# Residue replacements in a nanobody designed against RsfS

The target is ribosomal silencing factor RsfS from an unclassified member of the Planctomycetota.

Target sequence: MTPRQLALLAAEVCDEKKAKEIIVLDVRKITTISDYFIVCSTTNERQARAIAEGMRMRMKELGRREMGVEGIEDARWVLQDFGDIVLHIFHESQREFYDIEGLWADAKQVRWKKASKKS

Starting nanobody, numbered sequentially like the target: QVQLVESGGGLVQAGGSLRLSCAASGATFRISTVTWFRQAPGKEREFVAAVYGRLGITTYLPSVKGRFTISRDNAKNTVYLQMSSLKPEDTAVYYCGGAPSPAVREPSDADYWGQGTQVTVSS

Predicted complex (target, then binder):
Amino acid sequence: MTPRQLALLAAEVCDEKKAKEIIVLDVRKITTISDYFIVCSTTNERQARAIAEGMRMRMKELGRREMGVEGIEDARWVLQDFGDIVLHIFHESQREFYDIEGLWADAKQVRWKKASKKS
Amino acid sequence: QVQLVESGGGLVQAGGSLRLSCAASGATFRISTVTWFRQAPGKEREFVAAVYGRLGITTYLPSVKGRFTISRDNAKNTVYLQMSSLKPEDTAVYYCGGAPSPAVREPSDADYWGQGTQVTVSS
């Protein structure tokens, strides 16, 4: 599975857990931290933990190790590192402060969502 | 416990450069995010730059972006703020704050503080 495919999978996990404002950023030209960032917003700590757990389980099924996780206790900004990709889970009240579009404004957004009609 | 000590401040002419250091000692595993704030006389502390989490994601106050660079040396438990193209409005006491999580946007979010280092930029 390529880093791009892993990033799309992460977006799907976020969507399954009803996260909002899900974006996938190609950061290969921006930073050496990883190839892709996946960013989403949550309304509560339980939702953030469910996303992180769901993502860990999906990566485990693929034989991929979670390199680290931070911020899960307060759930304001959770960083979940899988090497090739990093998942960013923000409480919605925190998202505006960090100016996500400004932080990585030069990163290309990757289309991850299948075309949806009427939903 | 954790102790943070800032150093590297001083007097510099406009257009000059300084490198600030934030050295951590003690239970340094409790710090994954280091944030620089500054406070000019009569003003509130304002965010300047941060290195968030162990991954080291960096952000900057817009007015210093391109002039200041934050970096971290894990072997020395030290975070640096390289300041260049300094302006008189950069004059302030610079503080480093440390936290165990990425979510630090205001001074109240930091668990540990240094004593500050004065930066004075003359015209």

All structures and outcomes here come from computational prediction, not from measurements of binding.

Design 1. The binder replacements G56->R in CDR2 and R105->K in CDR3 together rank worse than the starting design. Position 56 only grazes target I33 with either residue. K105 still lies against target F97 but lacks arginine's hydrogen bond to the target S93 backbone. That loss may matter, although the two replacements cannot be separated.

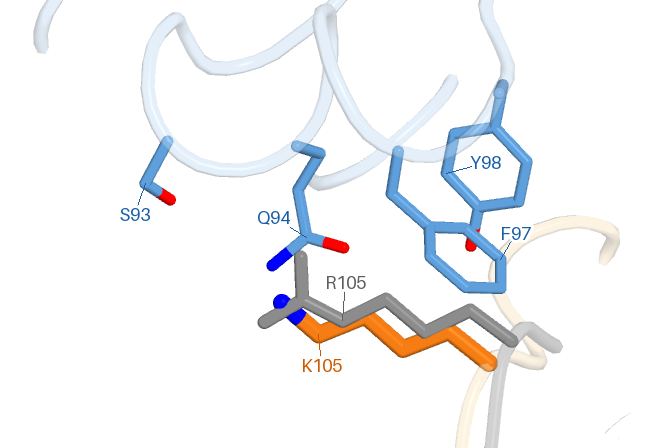
R105->K beside target S93, Q94, F97 and Y98, with the old side chain gray, the new one orange and target residues blue. Here and below, any dashes link polar atoms that lie close in one sampled model; the description keeps to bonds found in a majority of the models.

Design 2. L55->F in CDR2 is predicted to be strongly deleterious. In the starting design, leucine rests against target I33, D81 and V86, a largely nonpolar patch. The variant cannot be placed reliably on the target, so its contacts offer no explanation.

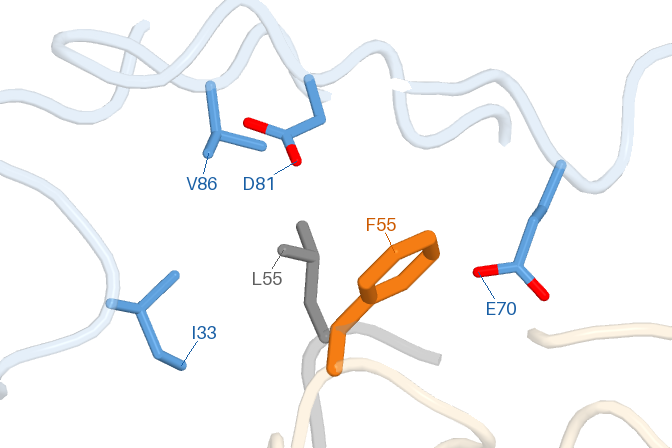
L55->F laid onto the earlier design's pose, with target I33, E70, D81 and V86.

Design 3. Combining L55->M with S101->T in CDR3 gives a far poorer predicted binder than the start. L55 originally fits against the patch around target I33, and S101 hydrogen-bonds to target D74. The new binding geometry is uncertain, and neither replacement can be singled out.

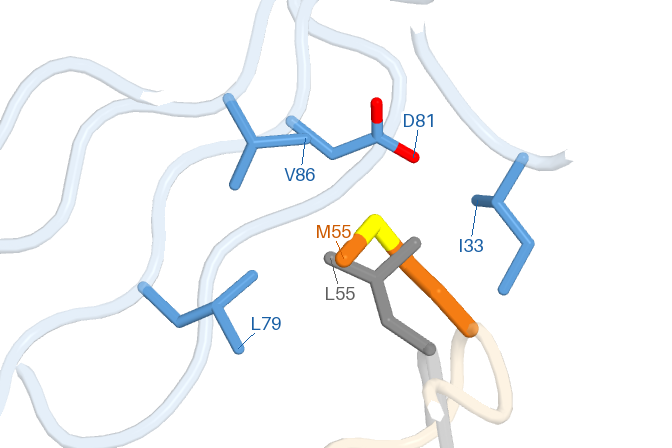
L55->M with target I33, L79, D81 and V86.

Design 4. With Y52->H in CDR2, predicted affinity increases, and this becomes the best design so far. Histidine keeps tyrosine's packing against target W77 and Y98, while binder P102 gains contact with target G71. The smaller ring may let the neighboring loops settle more comfortably.

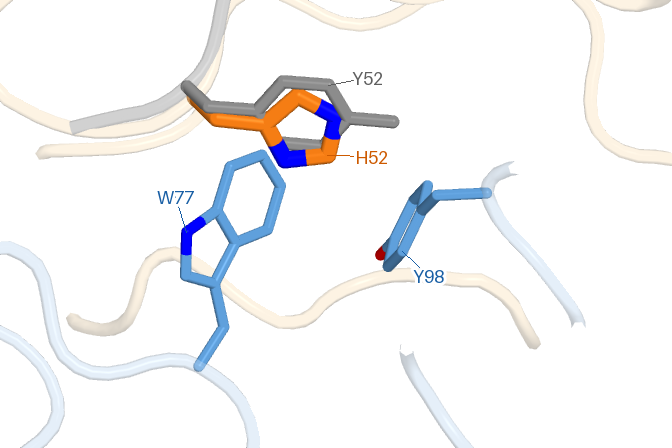
Y52->H with target W77 and Y98.

Design 5. G53->Y in CDR2 is predicted to be neutral and is not kept. Glycine lightly contacts target E70 and L79, whereas tyrosine finds no consistent partner. Binder H52 shifts from target W77 and Y98 to L79 and E70, hydrogen-bonding to the latter, while binder R54 loses its backbone hydrogen bond with E70. These changes may roughly cancel.

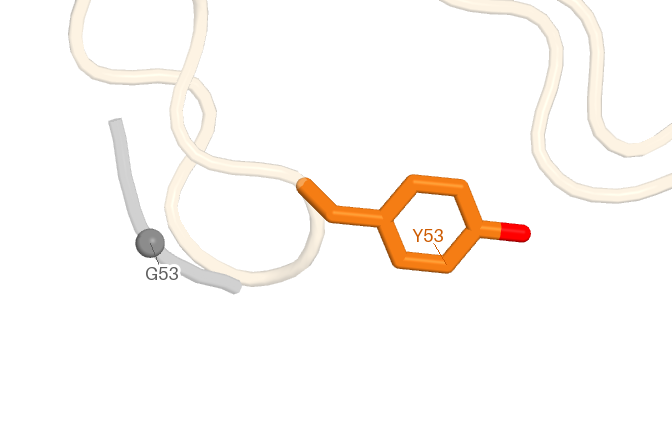
G53->Y with the old binder laid onto the new pose and no target residue close enough to draw.

Design 6. D109->Y in CDR3 ranks far worse than design 4. A salt bridge with target R76 gives way to a hydrogen bond and packing. Binder H52 and R54 change contacts as in design 5, where there is no net cost, so the lost charge pairing is the likelier cause.

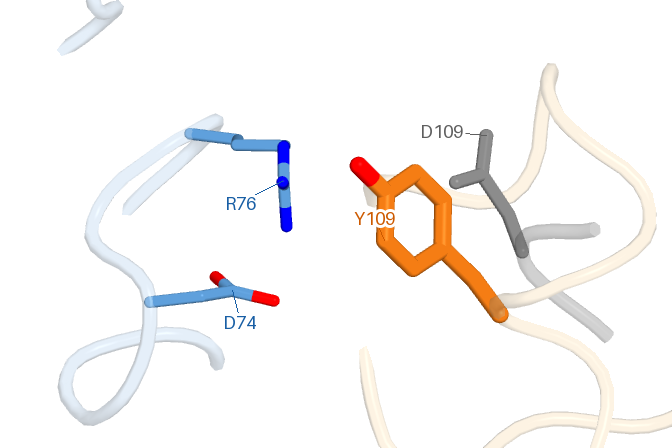
D109->Y with target D74 and R76.

Design 7. R105->D is predicted to be beneficial and joins H52 in the best design so far. Aspartate gives up the hydrogen bond to target S93 but stays against F97, adding a salt bridge with target R76 and a hydrogen bond to Q94. A negative side chain plausibly suits the surroundings of R76 better than arginine or lysine does.

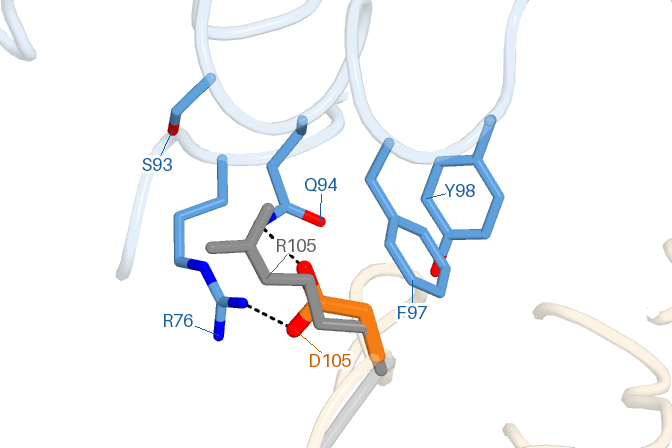
R105->D with target R76, S93, Q94, F97 and Y98.

Design 8. L55->F, now applied to design 7, is expected to hurt. Phenylalanine meets the same target residues as leucine, I33, D81 and V86, but binder I57 loses contact with target L79. The bulkier ring may disturb adjacent packing without gaining a partner of its own here.

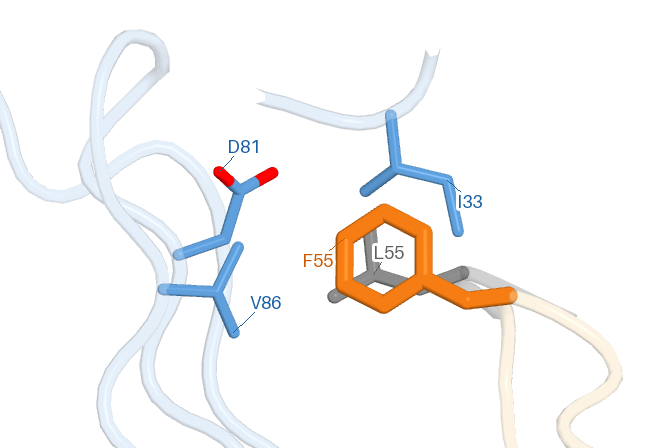
L55->F with target I33, D81 and V86.

Design 9. With R54->L in CDR2 and A103->T in CDR3, predicted affinity decreases. L54 preserves the packing and backbone hydrogen bond with target E70, and T103 adds a backbone hydrogen bond to its packing on target R76. However, binder S32, I57 and P102 lose their respective contacts with target E70, L79 and W77. These scattered losses may outweigh the gain.

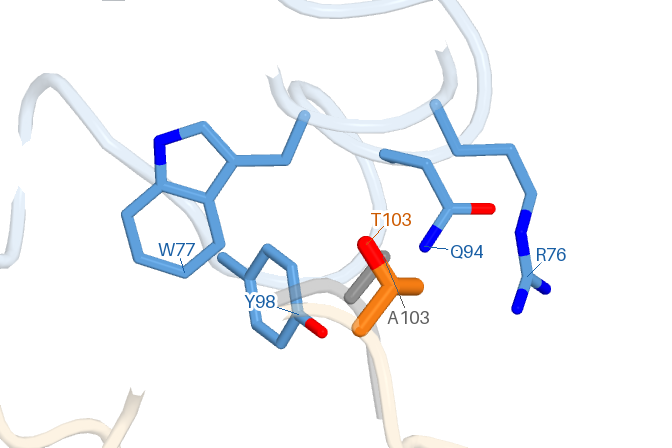
A103->T with target R76, W77, Q94 and Y98.

Design 10. R54->Y together with A103->S ranks worse than design 7. Y54 retains the contacts with target E70 and hydrogen-bonds to target D81, while S103 forms hydrogen bonds to target R76 and Q94. These gains do not explain the decline. Both this design and design 9 remove a positive charge near the acidic E70, a possible cost that neither isolates.

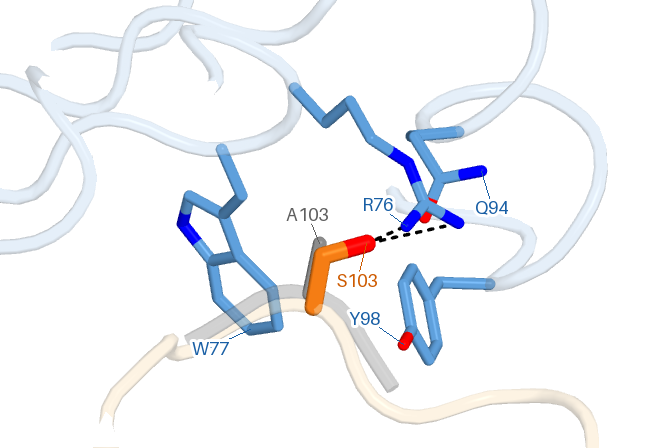
A103->S with target R76, W77, Q94 and Y98.

Design 11. D105->G leaves predicted affinity about the same, and D105 stays. Glycine trades the contacts with target R76, Q94 and F97 for a backbone hydrogen bond to target Y98. That bond may compensate, or the benefit in design 7 may owe as much to removing arginine as to adding a salt bridge.

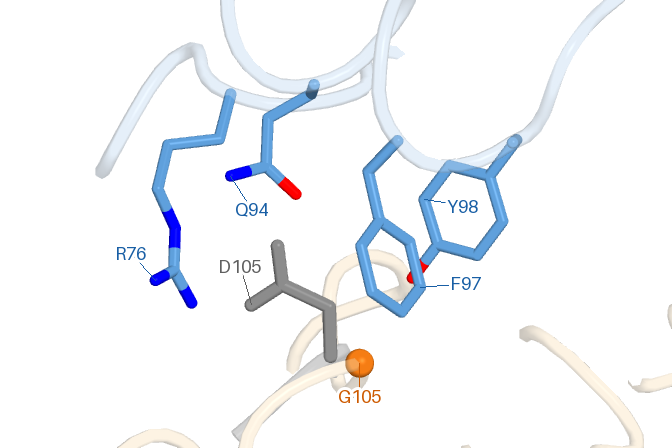
D105->G with target R76, Q94, F97 and Y98.

Design 12. L55->F paired with E106->R in CDR3 yields a better predicted binder, and both are carried forward. F55 covers target I33, D81 and V86 and now also reaches L79, which binder I57 releases. E106 has no stable target contact, while R106 sits near the like-charged target R76, ordinarily a drawback. Binder D105, however, gains a hydrogen bond to target Y98. Since L55->F alone ranks worse in design 8, E106->R appears to make the difference, perhaps by repositioning CDR3.

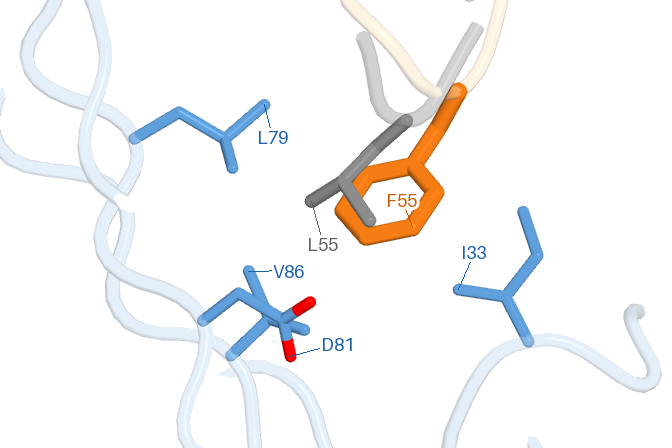
L55->F with target I33, L79, D81 and V86.

Design 13. R106->H is predicted to be deleterious relative to design 12. It removes the close approach of positive charge to target R76, and histidine makes no lasting target contact. The contacts do not account for this result, which suggests an indirect role for arginine.

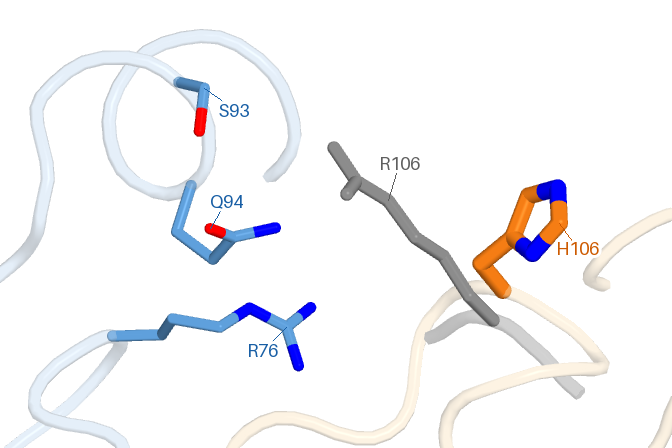
R106->H with target R76, S93 and Q94.

Design 14. D105->G, this time alongside F55 and R106, ranks worse. Glycine again bonds to target Y98 through its backbone but forfeits the salt bridge with target R76 and packing against F97 and Y98. Aspartate may matter more than in design 11 because it now engages Y98 and could offset the charge of binder R106.

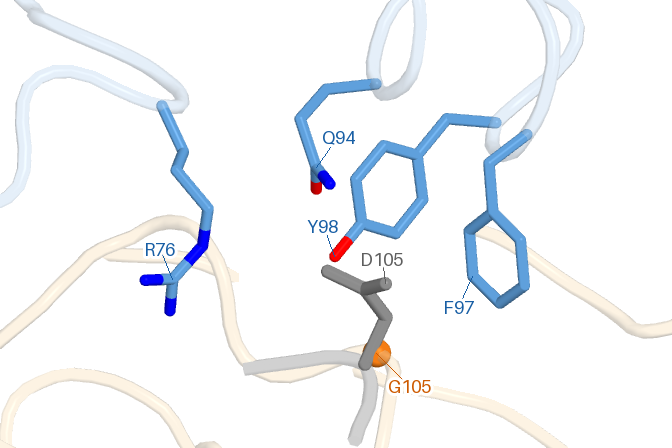
D105->G with target R76, Q94, F97 and Y98.

Design 15. With F55->Y, predicted affinity decreases sharply. Tyrosine hydrogen-bonds to target D81 but loses contact with V86. Binder H52 leaves target W77 and Y98 for E70, binder R54 exchanges its backbone bond with E70 for a salt bridge with D81, and binder R106 comes to rest against target R76. The hydroxyl may fit poorly in this mostly nonpolar patch and displace CDR2.

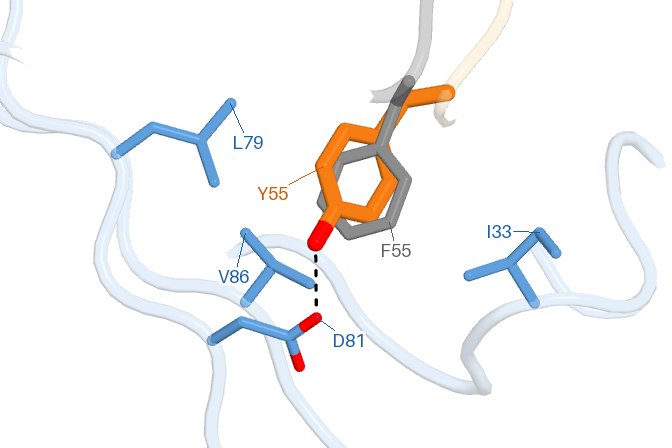
F55->Y with target I33, L79, D81 and V86.

Design 16. S32->D in CDR1 combined with R54->L is expected to hurt substantially. Serine's hydrogen bond to target E70 is replaced by a close approach of negative charges. L54 keeps the packing and backbone bond with E70 but lacks arginine's positive charge. Repulsion is a plausible cause, and both replacements could contribute.

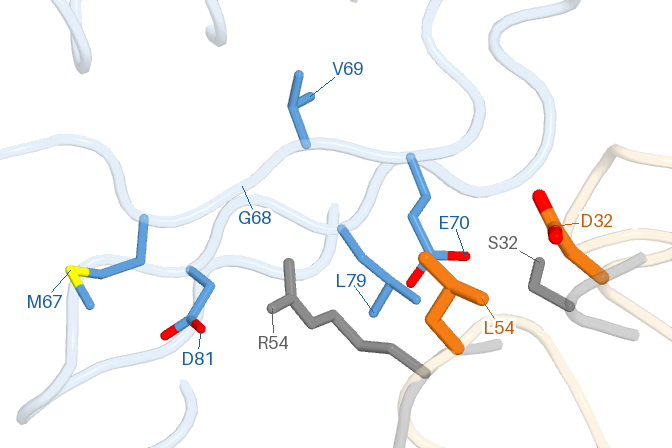
R54->L and S32->D with target M67, G68, V69, E70, L79 and D81.

Design 17. I57->V in CDR2 with R106->K ranks far worse than the best design so far. Valine keeps the contacts with target W77 and W104 and adds L103, while lysine, like arginine, lies near target R76. Both replacements are chemically conservative, and the contacts leave so large a decline unexplained.

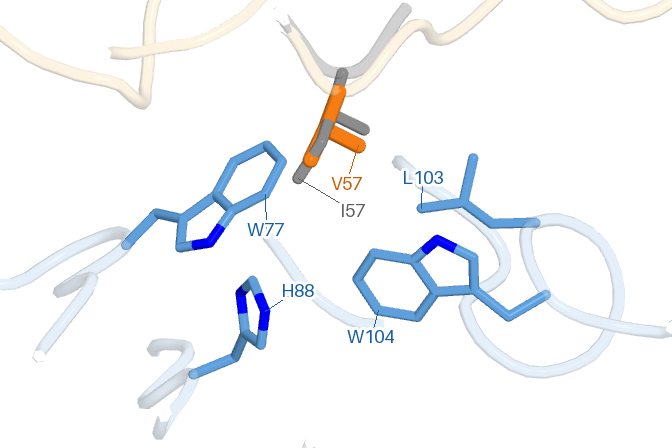
I57->V with target W77, H88, L103 and W104.

Design 12 is the best overall. It carries Y52->H, L55->F, R105->D and E106->R, ranks far better than the start, and has a confidently predicted interface.

Final sequence: QVQLVESGGGLVQAGGSLRLSCAASGATFRISTVTWFRQAPGKEREFVAAVHGRFGITTYLPSVKGRFTISRDNAKNTVYLQMSSLKPEDTAVYYCGGAPSPAVDRPSDADYWGQGTQVTVSS

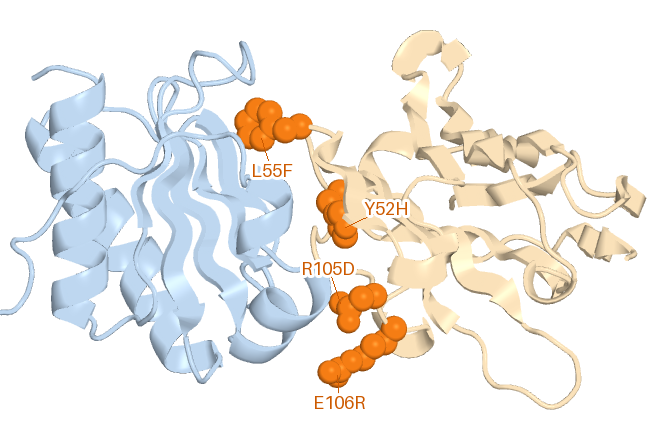
The final complex, with the target pale blue, the binder pale orange and side chains that differ from the start as orange spheres.

The predictions favor a binder that covers the target's hydrophobic residues and complements the charges beside them. In CDR2, this means histidine rather than tyrosine at 52 against target W77 and Y98, and I57 against target W77 and W104. Position 55 favors a nonpolar side chain facing target I33, L79 and V86: leucine, or phenylalanine when accompanied by R106. Target E70 is met by the small, polar S32 and the basic R54 of the binder.

In CDR3, the favored design pairs aspartates at 105 and 109 with target R76 and sets the small A103 against it. Arginine is preferred at 106 despite its charge. Binder S101 hydrogen-bonds to target D74, and binder P102 rests on target E70, W77 and L79. Outside this loop, framework F47 and CDR2 T59 cover target F97 and Y98, respectively.

The predictions disfavor tyrosine at binder positions 55 or 109, and glycine at 105 once F55 and R106 are present. Paired replacements argue more tentatively against an acid at 32, loss of R54, or shortening I57 while changing R106. Extra hydrogen bonds alone are no assurance of higher predicted affinity.